How does a small helical protein grip a surface where oily side chains sit among charged groups and strand backbone? Covering the oily parts keeps them from water, but any polar group covered along with them needs a new partner.

The target is a putative endonuclease from Bacteroidota: MFCVYVLYSFSAKRLYTGMTSDLITRFKFHNEKSTKGHTIRYRPWYCIHVEFFSTKSEALLREKELKSGKGRDWIKSNIIPQYL

The starting design is a 69-residue minibinder: EKEMMLQEAEKILSQVKRELGDEELIQEVISQIREAKRTAKSEEDAVAKLKEVQKKAYIKNFKKLVEQQ

A model of the two together, with the target as the first chain:
């Protein structure tokens, strides 16, 4: 099973989109384990959206779509408002 | 037919139990699955409701993880 997930930093107003086969571990990595400065600075990261796929190729295609400019606009228009 | 909806519900519940260790959240998912099965207007509607239950369970679990201090 493969997951496409969207994280959001409310304080920084920053999005992060990724794909994984282990969502729990990957979520904890972003909030606890990563040593990248911008990742640390923008913590906490909230998960605001997930989609599940049977195949890796479907998940990779969807990740690419959500990382695009149109995908980011869709997230800002349709997903983020659910949390405001 | 209905077997697809039942298979999706079982897959979701098994995954939630395995990956999310919050018993209160697991019971909420069980209740929401039952409600989705009872209120769905078609098999397609049932599957969509079940996928929404799954998504919300993970998002709620991650929110709890962020807010533990």
């Amino acid at each position: 099973m493969f997951c496409v997930y969207v994280l959001y930093s409310f304080s920084a107003k920053r999005l992060y989109t990724g794909m994984t086969s282990d969502l729990i571990t990957r979520f904890k990595f972003h909030n606890e384990k990563s040593t990248k400065g911008h990742t640390i600075r923008y913590r906490p990261w909230y998960c605001i959206h997930v989609e599940f796929f049977s195949t890796k190729s479907e998940a990779l295609l969807r990740e690419k779509e959500l990382k695009s400019g149109k995908g980011r606009d869709w997230i800002k228009s349709n997903i983020i408002p659910q949390y405001l | 037919e209905k077997e697809m909806m039942l298979q999706e519900a079982e897959k979701i519940l098994s995954q939630v139990k395995r990956e999310l260790g919050d018993e209160e959240l697991i019971q909420e998912v069980i209740s929401q699955i039952r409600e989705a099965k009872r209120t769905a207007k078609s098999e397609e509607d049932a599957v969509a409701k079940l996928k929404e239950v799954q998504k919300k369970a993970y998002i709620k679990n991650f929110k709890k993880l962020v807010e533990q201090q």

All structures and binding effects here come from calculation, not experiment.

## Round 1: F62Y, V66W

With these helix 3 replacements, the binder is predicted to bind worse. Its F62 lies against the target's L23, I24, F27 and C47, whereas tyrosine trades the first two for W45 and Y46. Tryptophan abandons V66's contacts with target F27, P44 and Y46 for N31. The added bulk may fit poorly, and the starting sequence remains the working design.

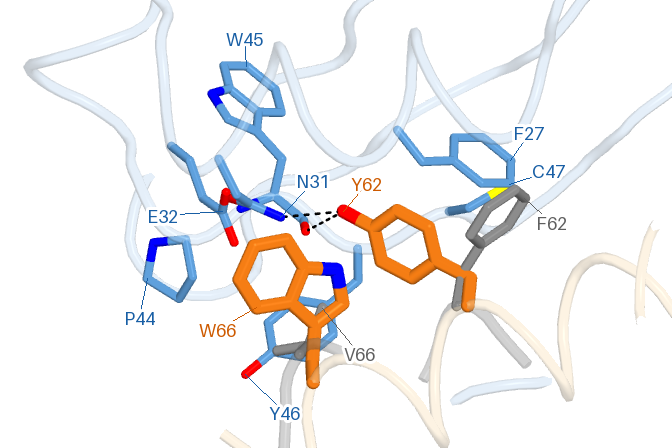
F62Y and V66W near target F27, N31 and Y46, with old side chains gray, new ones orange and target residues blue. Here and below, any dashes link polar atoms that lie close in one sampled model; the text goes by what most predictions agree on, which may be fewer bonds.

## Round 2: Q27M, Q54A, N61L

This trio is predicted to bind far better and becomes the working design. In helix 3, alanine keeps Q54's contact with target F52, and L61, like the asparagine before it, only grazes target I24. Position 27, in helix 2, has no lasting contact either way. The binder's M4 and M5 now reach target M1. Removing a polar amide beside F52 may allow a closer fit, though no replacement is tested alone.

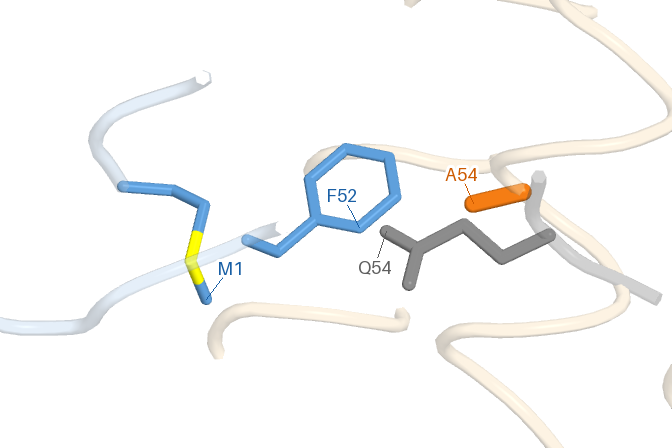
Q54A beside target M1 and F52.

## Round 3: E19P, K55E, L61V

The result is predicted to bind far worse. Proline removes E19's salt bridge to target K28 and may distort helix 1. In helix 3, V61 loses the light touch on target I24. E55 keeps the lysine's contact with target V50, adds E51 and F52, and hydrogen-bonds to the F52 backbone, but brings like charges together.

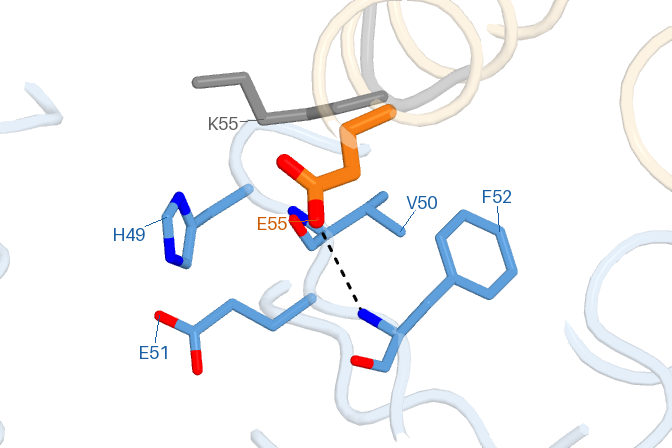
K55E with target V50, E51 and F52.

## Round 4: E8D, K63E, V66L

Predicted binding is worse. In helix 1, E8 rests on target M1 and F52, while the shorter aspartate reaches only M1. In helix 3, E63 loses the lysine's contact with target Y46, and L66 adds target N31 to the valine's partners. Lost packing may outweigh that addition.

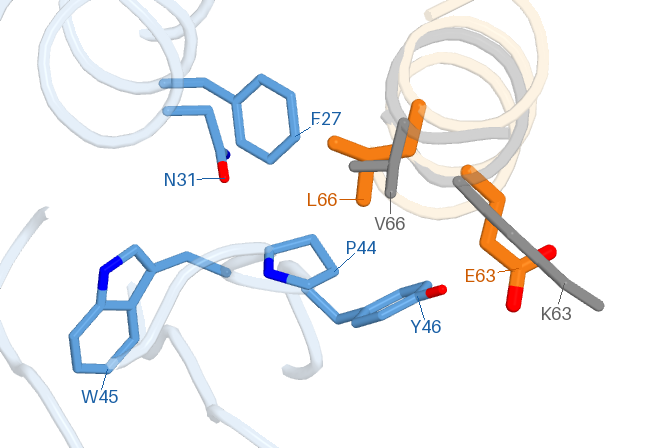
V66L and K63E near target F27, N31, P44 and Y46.

## Round 5: A9L, E10Q

The binder is predicted to bind better, and both replacements join the working design. Neither helix 1 position holds a steady target contact before or after, so the interface does not explain the gain. Leucine might help the binder's own helices pack.

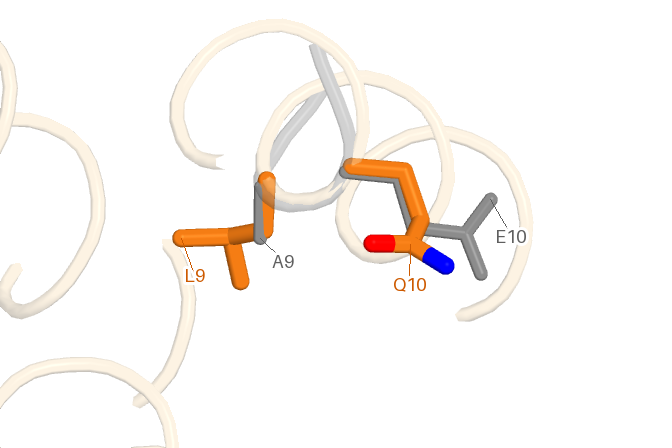
A9L and E10Q, with no target residue close enough to draw.

## Round 6: L13K, F62A

Predicted binding improves, and the working design takes both. Position 13, in helix 1, stays off the target. Alanine retains only target F27 from F62's partners, but elsewhere the binder's L65 regains F27 and its K11 hydrogen-bonds to the backbone of target S21. A smaller residue may let the helices settle, although L13K could also be responsible.

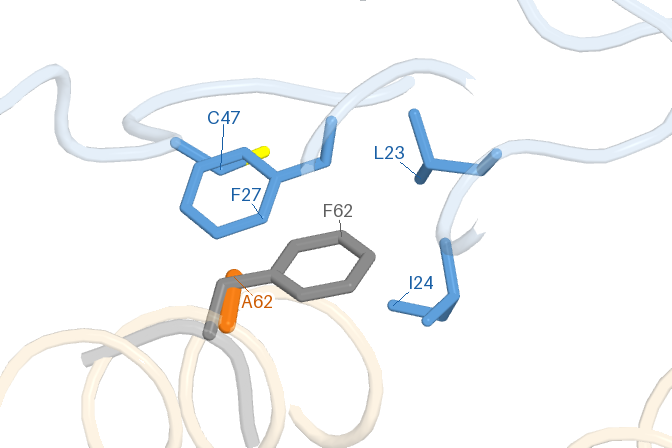
F62A facing target L23, I24, F27 and C47.

## Round 7: E8M, A54I, K63L

This version is predicted to bind far worse. All three positions keep their target partners: M1 and F52 for position 8, F52 for 54, and Y46 for 63. However, the binder's M5 loses target M1 and F52. Branched isoleucine may crowd that corner and push helix 1 aside.

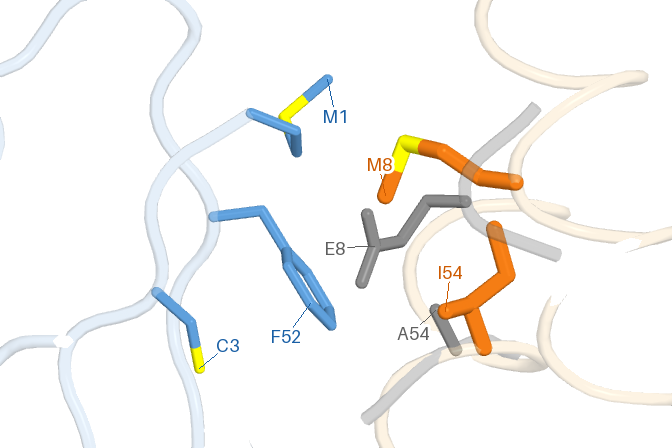
E8M and A54I around target M1 and F52.

## Round 8: E8D, A62R

The pair is predicted to bind far worse. E8's packing on target M1 and F52 and A62's on F27 give way to a complex too uncertain to read. Arginine plausibly brings too much bulk and charge to an oily patch, but the shorter side chain at 8 may contribute.

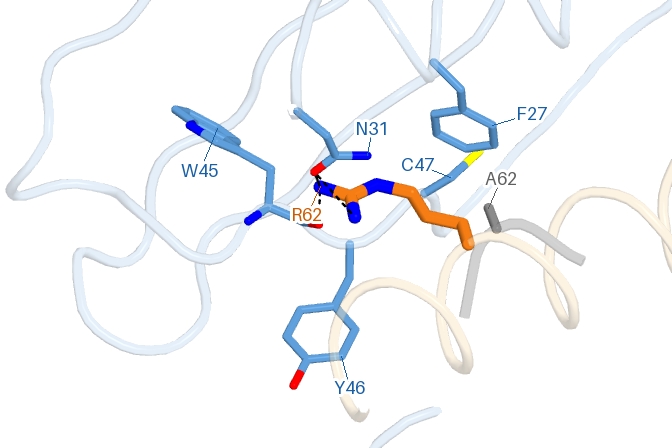
A62R near target F27, Y46 and C47.

## Round 9: E8F, V66Y

Two aromatic replacements leave predicted binding far worse. F8 keeps the glutamate's contacts with target M1 and F52, though the binder's M5 loses F52. Y66 holds target P44 and Y46 but lets go of F27. As with tryptophan and leucine, exceeding valine's size may unsettle this end of helix 3.

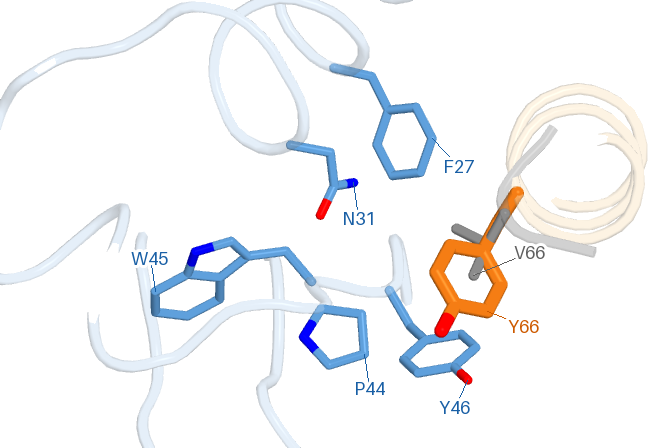
V66Y beside target F27, P44 and Y46.

## Round 10: M5F, A62D, L65W

Here the design is predicted to bind far worse, and it shifts on the target. In helix 1, F5 keeps the methionine's partners, target M1 and F52. In helix 3, W65 retains target K28 but loses F27. D62 adds target C47 to the alanine's F27 contact and hydrogen-bonds to the C47 backbone, which may not repay stripping water from a carboxylate.

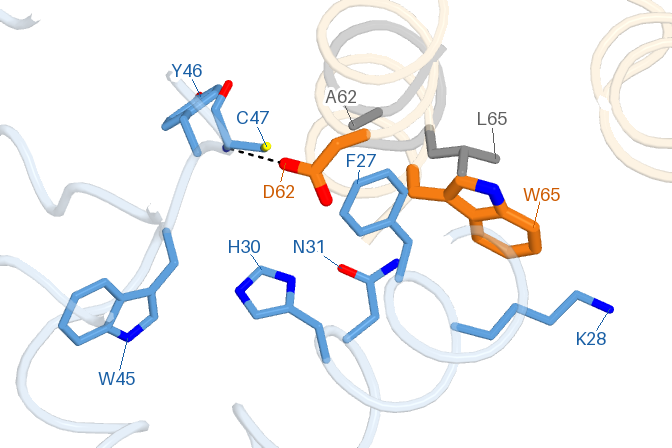
L65W and A62D near target F27, K28 and C47.

## Round 11: E19D, A54K, K55E

Binding is predicted to be far worse. The shorter D19 loses the salt bridge to target K28. K54 still meets target F52, and E55 adds F52 to its V50 contact, but the binder's M4 and M5 leave target M1. Enlarging position 54 may again displace helix 1.

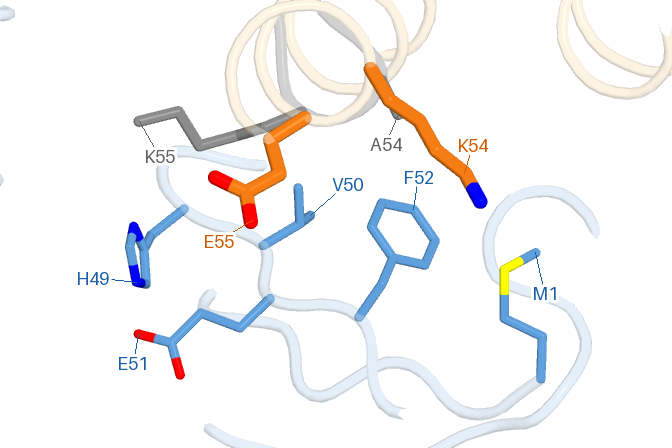
K55E and A54K by target M1, V50, E51 and F52.

## Round 12: E8Y, Q15L, K51V

Together these are predicted to bind far worse. In helix 1, Y8 still touches target M1 and F52, and L15 keeps the glutamine's contact with target I24. In helix 3, V51 packs on target F52 but cannot donate the lysine's hydrogen bond to its backbone. Binder K11 also loses its bond to target S21, so missing polar anchors may be the cost.

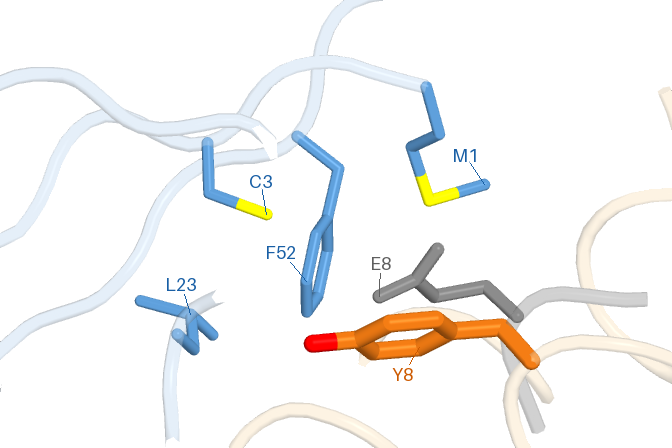
E8Y next to target M1, L23 and F52.

## Round 13: E8F, Y58I

The model has this pair binding far worse. Y58, in helix 3, spans target L23, I24 and F52, and isoleucine drops I24, probably covering the patch less well than a broad ring. F8 keeps the glutamate's partners, but binder M5 again loses target F52.

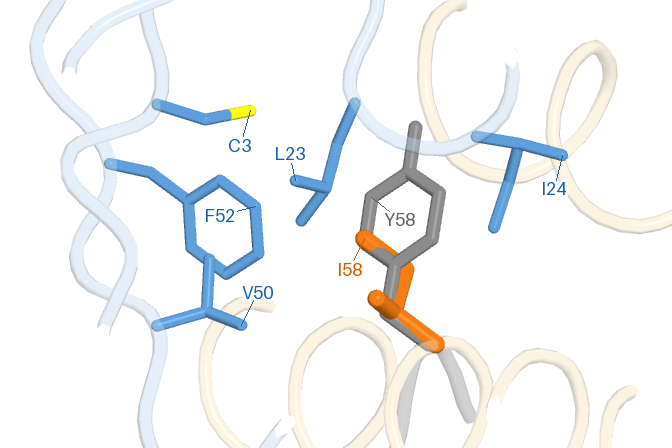
Y58I among target L23, I24 and F52.

## Round 14: A54I, L65Y

Predicted binding falls steeply. Y65 keeps the leucine's contacts with target F27 and K28 and adds a hydrogen bond to E32. I54 stays on target F52, while the binder's M5 and E8 both lose it, which again suggests crowding at 54.

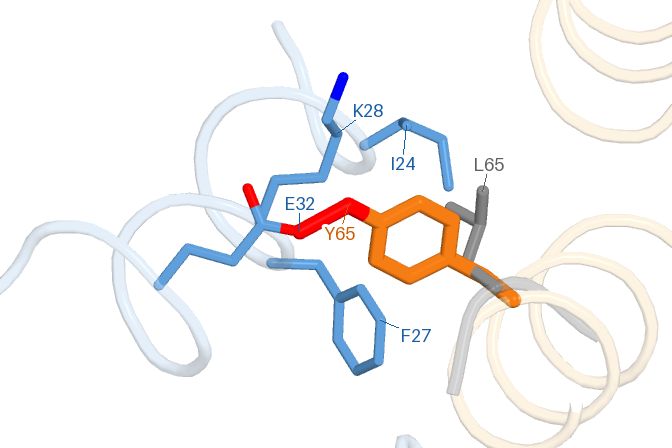
L65Y with target F27, K28 and E32.

## Round 15: K55R, K63T, Q69W

This set is predicted to bind about as well as the working design, which stands. R55 preserves the positive charge and the contact with target V50, while the shorter T63 only brushes target Y46. At the binder's tail, W69 swaps a hydrogen bond to target E32 for packing on F27, K28 and N31. Binder L65 loses F27 and K28, so gains and losses may cancel.

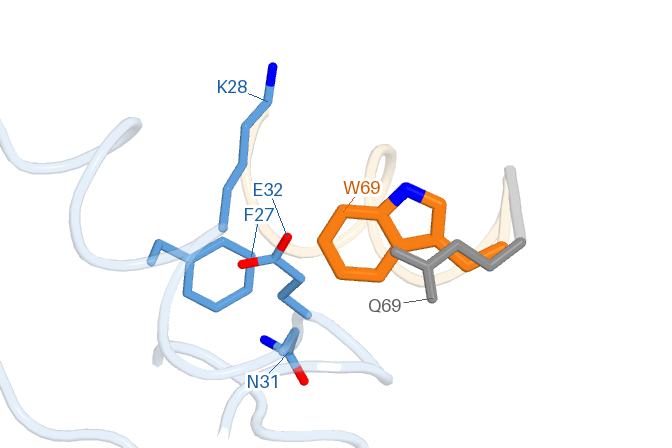
Q69W near target F27, K28, N31 and E32.

## Round 16: R18E, R34E, K60E

Predicted binding hardly changes, and the replacements are not kept. These charge reversals, one per helix, have no steady target contact before or after, which probably explains the tolerance. Binder K63 loses target Y46 and Q69 its bond to target E32, at little apparent cost.

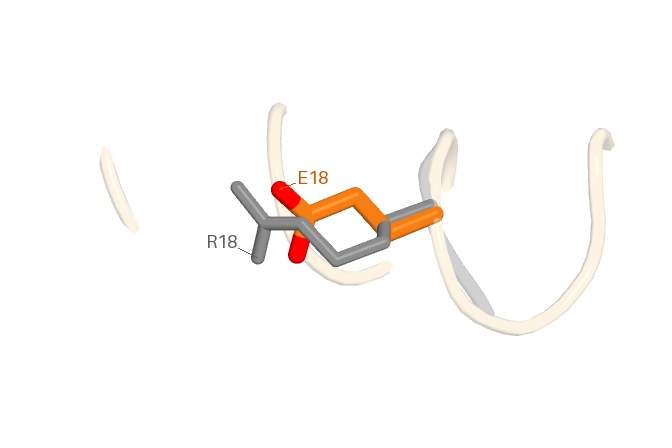
R18E, with no target residue near enough to show.

## Round 17: M4Q, E19H

The pair is predicted to bind about the same and is left out. In helix 1, Q4 keeps target M1 but loses S54, and H19 only skims target I24 and K28. The salt bridge to K28 therefore looks dispensable, and its loss alone is unlikely to explain rounds 3 and 11.

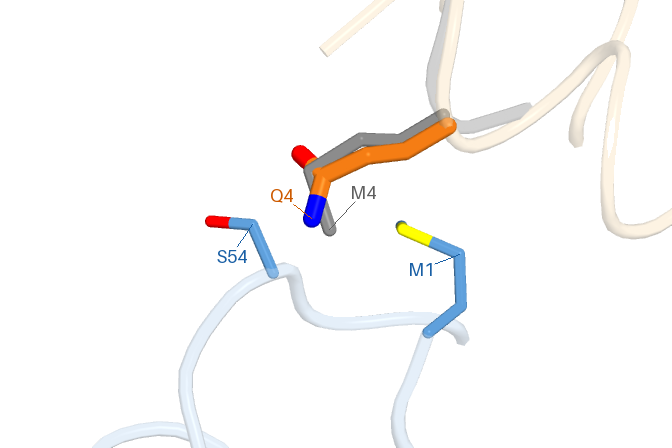
M4Q beside target M1 and S54.

## The final design

The best design dates from round 6 and carries A9L, E10Q, L13K, Q27M, Q54A, N61L and F62A. It is predicted to bind far better than the start, with a confidently modelled interface.

Its sequence is: EKEMMLQELQKIKSQVKRELGDEELIMEVISQIREAKRTAKSEEDAVAKLKEVAKKAYIKLAKKLVEQQ

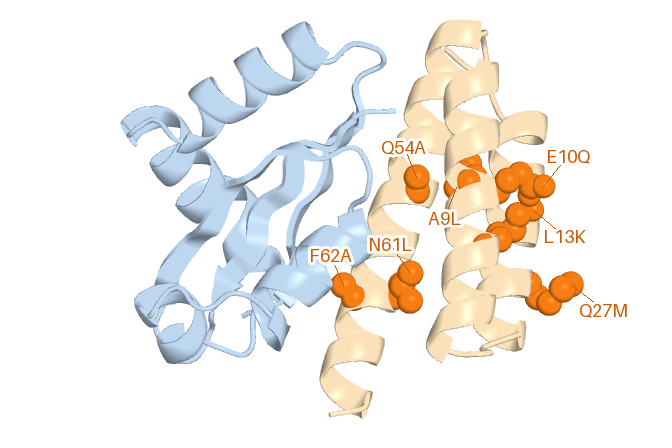
The final complex, with the target pale blue, the binder pale orange and side chains that differ from the start as orange spheres.

## What this target wants

The predictions favor a close-fitting helix 3, though grouped replacements make each preference an inference. Alanine suits binder positions 54 and 62, facing target F52 and F27. Between them, Y58 spreads an aromatic ring over target L23, I24 and F52. Moderate aliphatic residues complete the face: I59 on target C47 and I48, L61 on I24, and L65 and V66 around F27.

Helix 1 supplies M5 and E8 against target M1 and F52, and every design replacing that glutamate is predicted to bind worse. The binder's K11 and K51 offer hydrogen bonds to the target backbone, and a positive residue is favored at 55, near target E51.

The predictions argue against enlarging 54, 62 or 66, placing charge at 62, or putting aromatics at 8 or 65. An extra contact or hydrogen bond appears to be worth little when neighboring side chains lose their fit.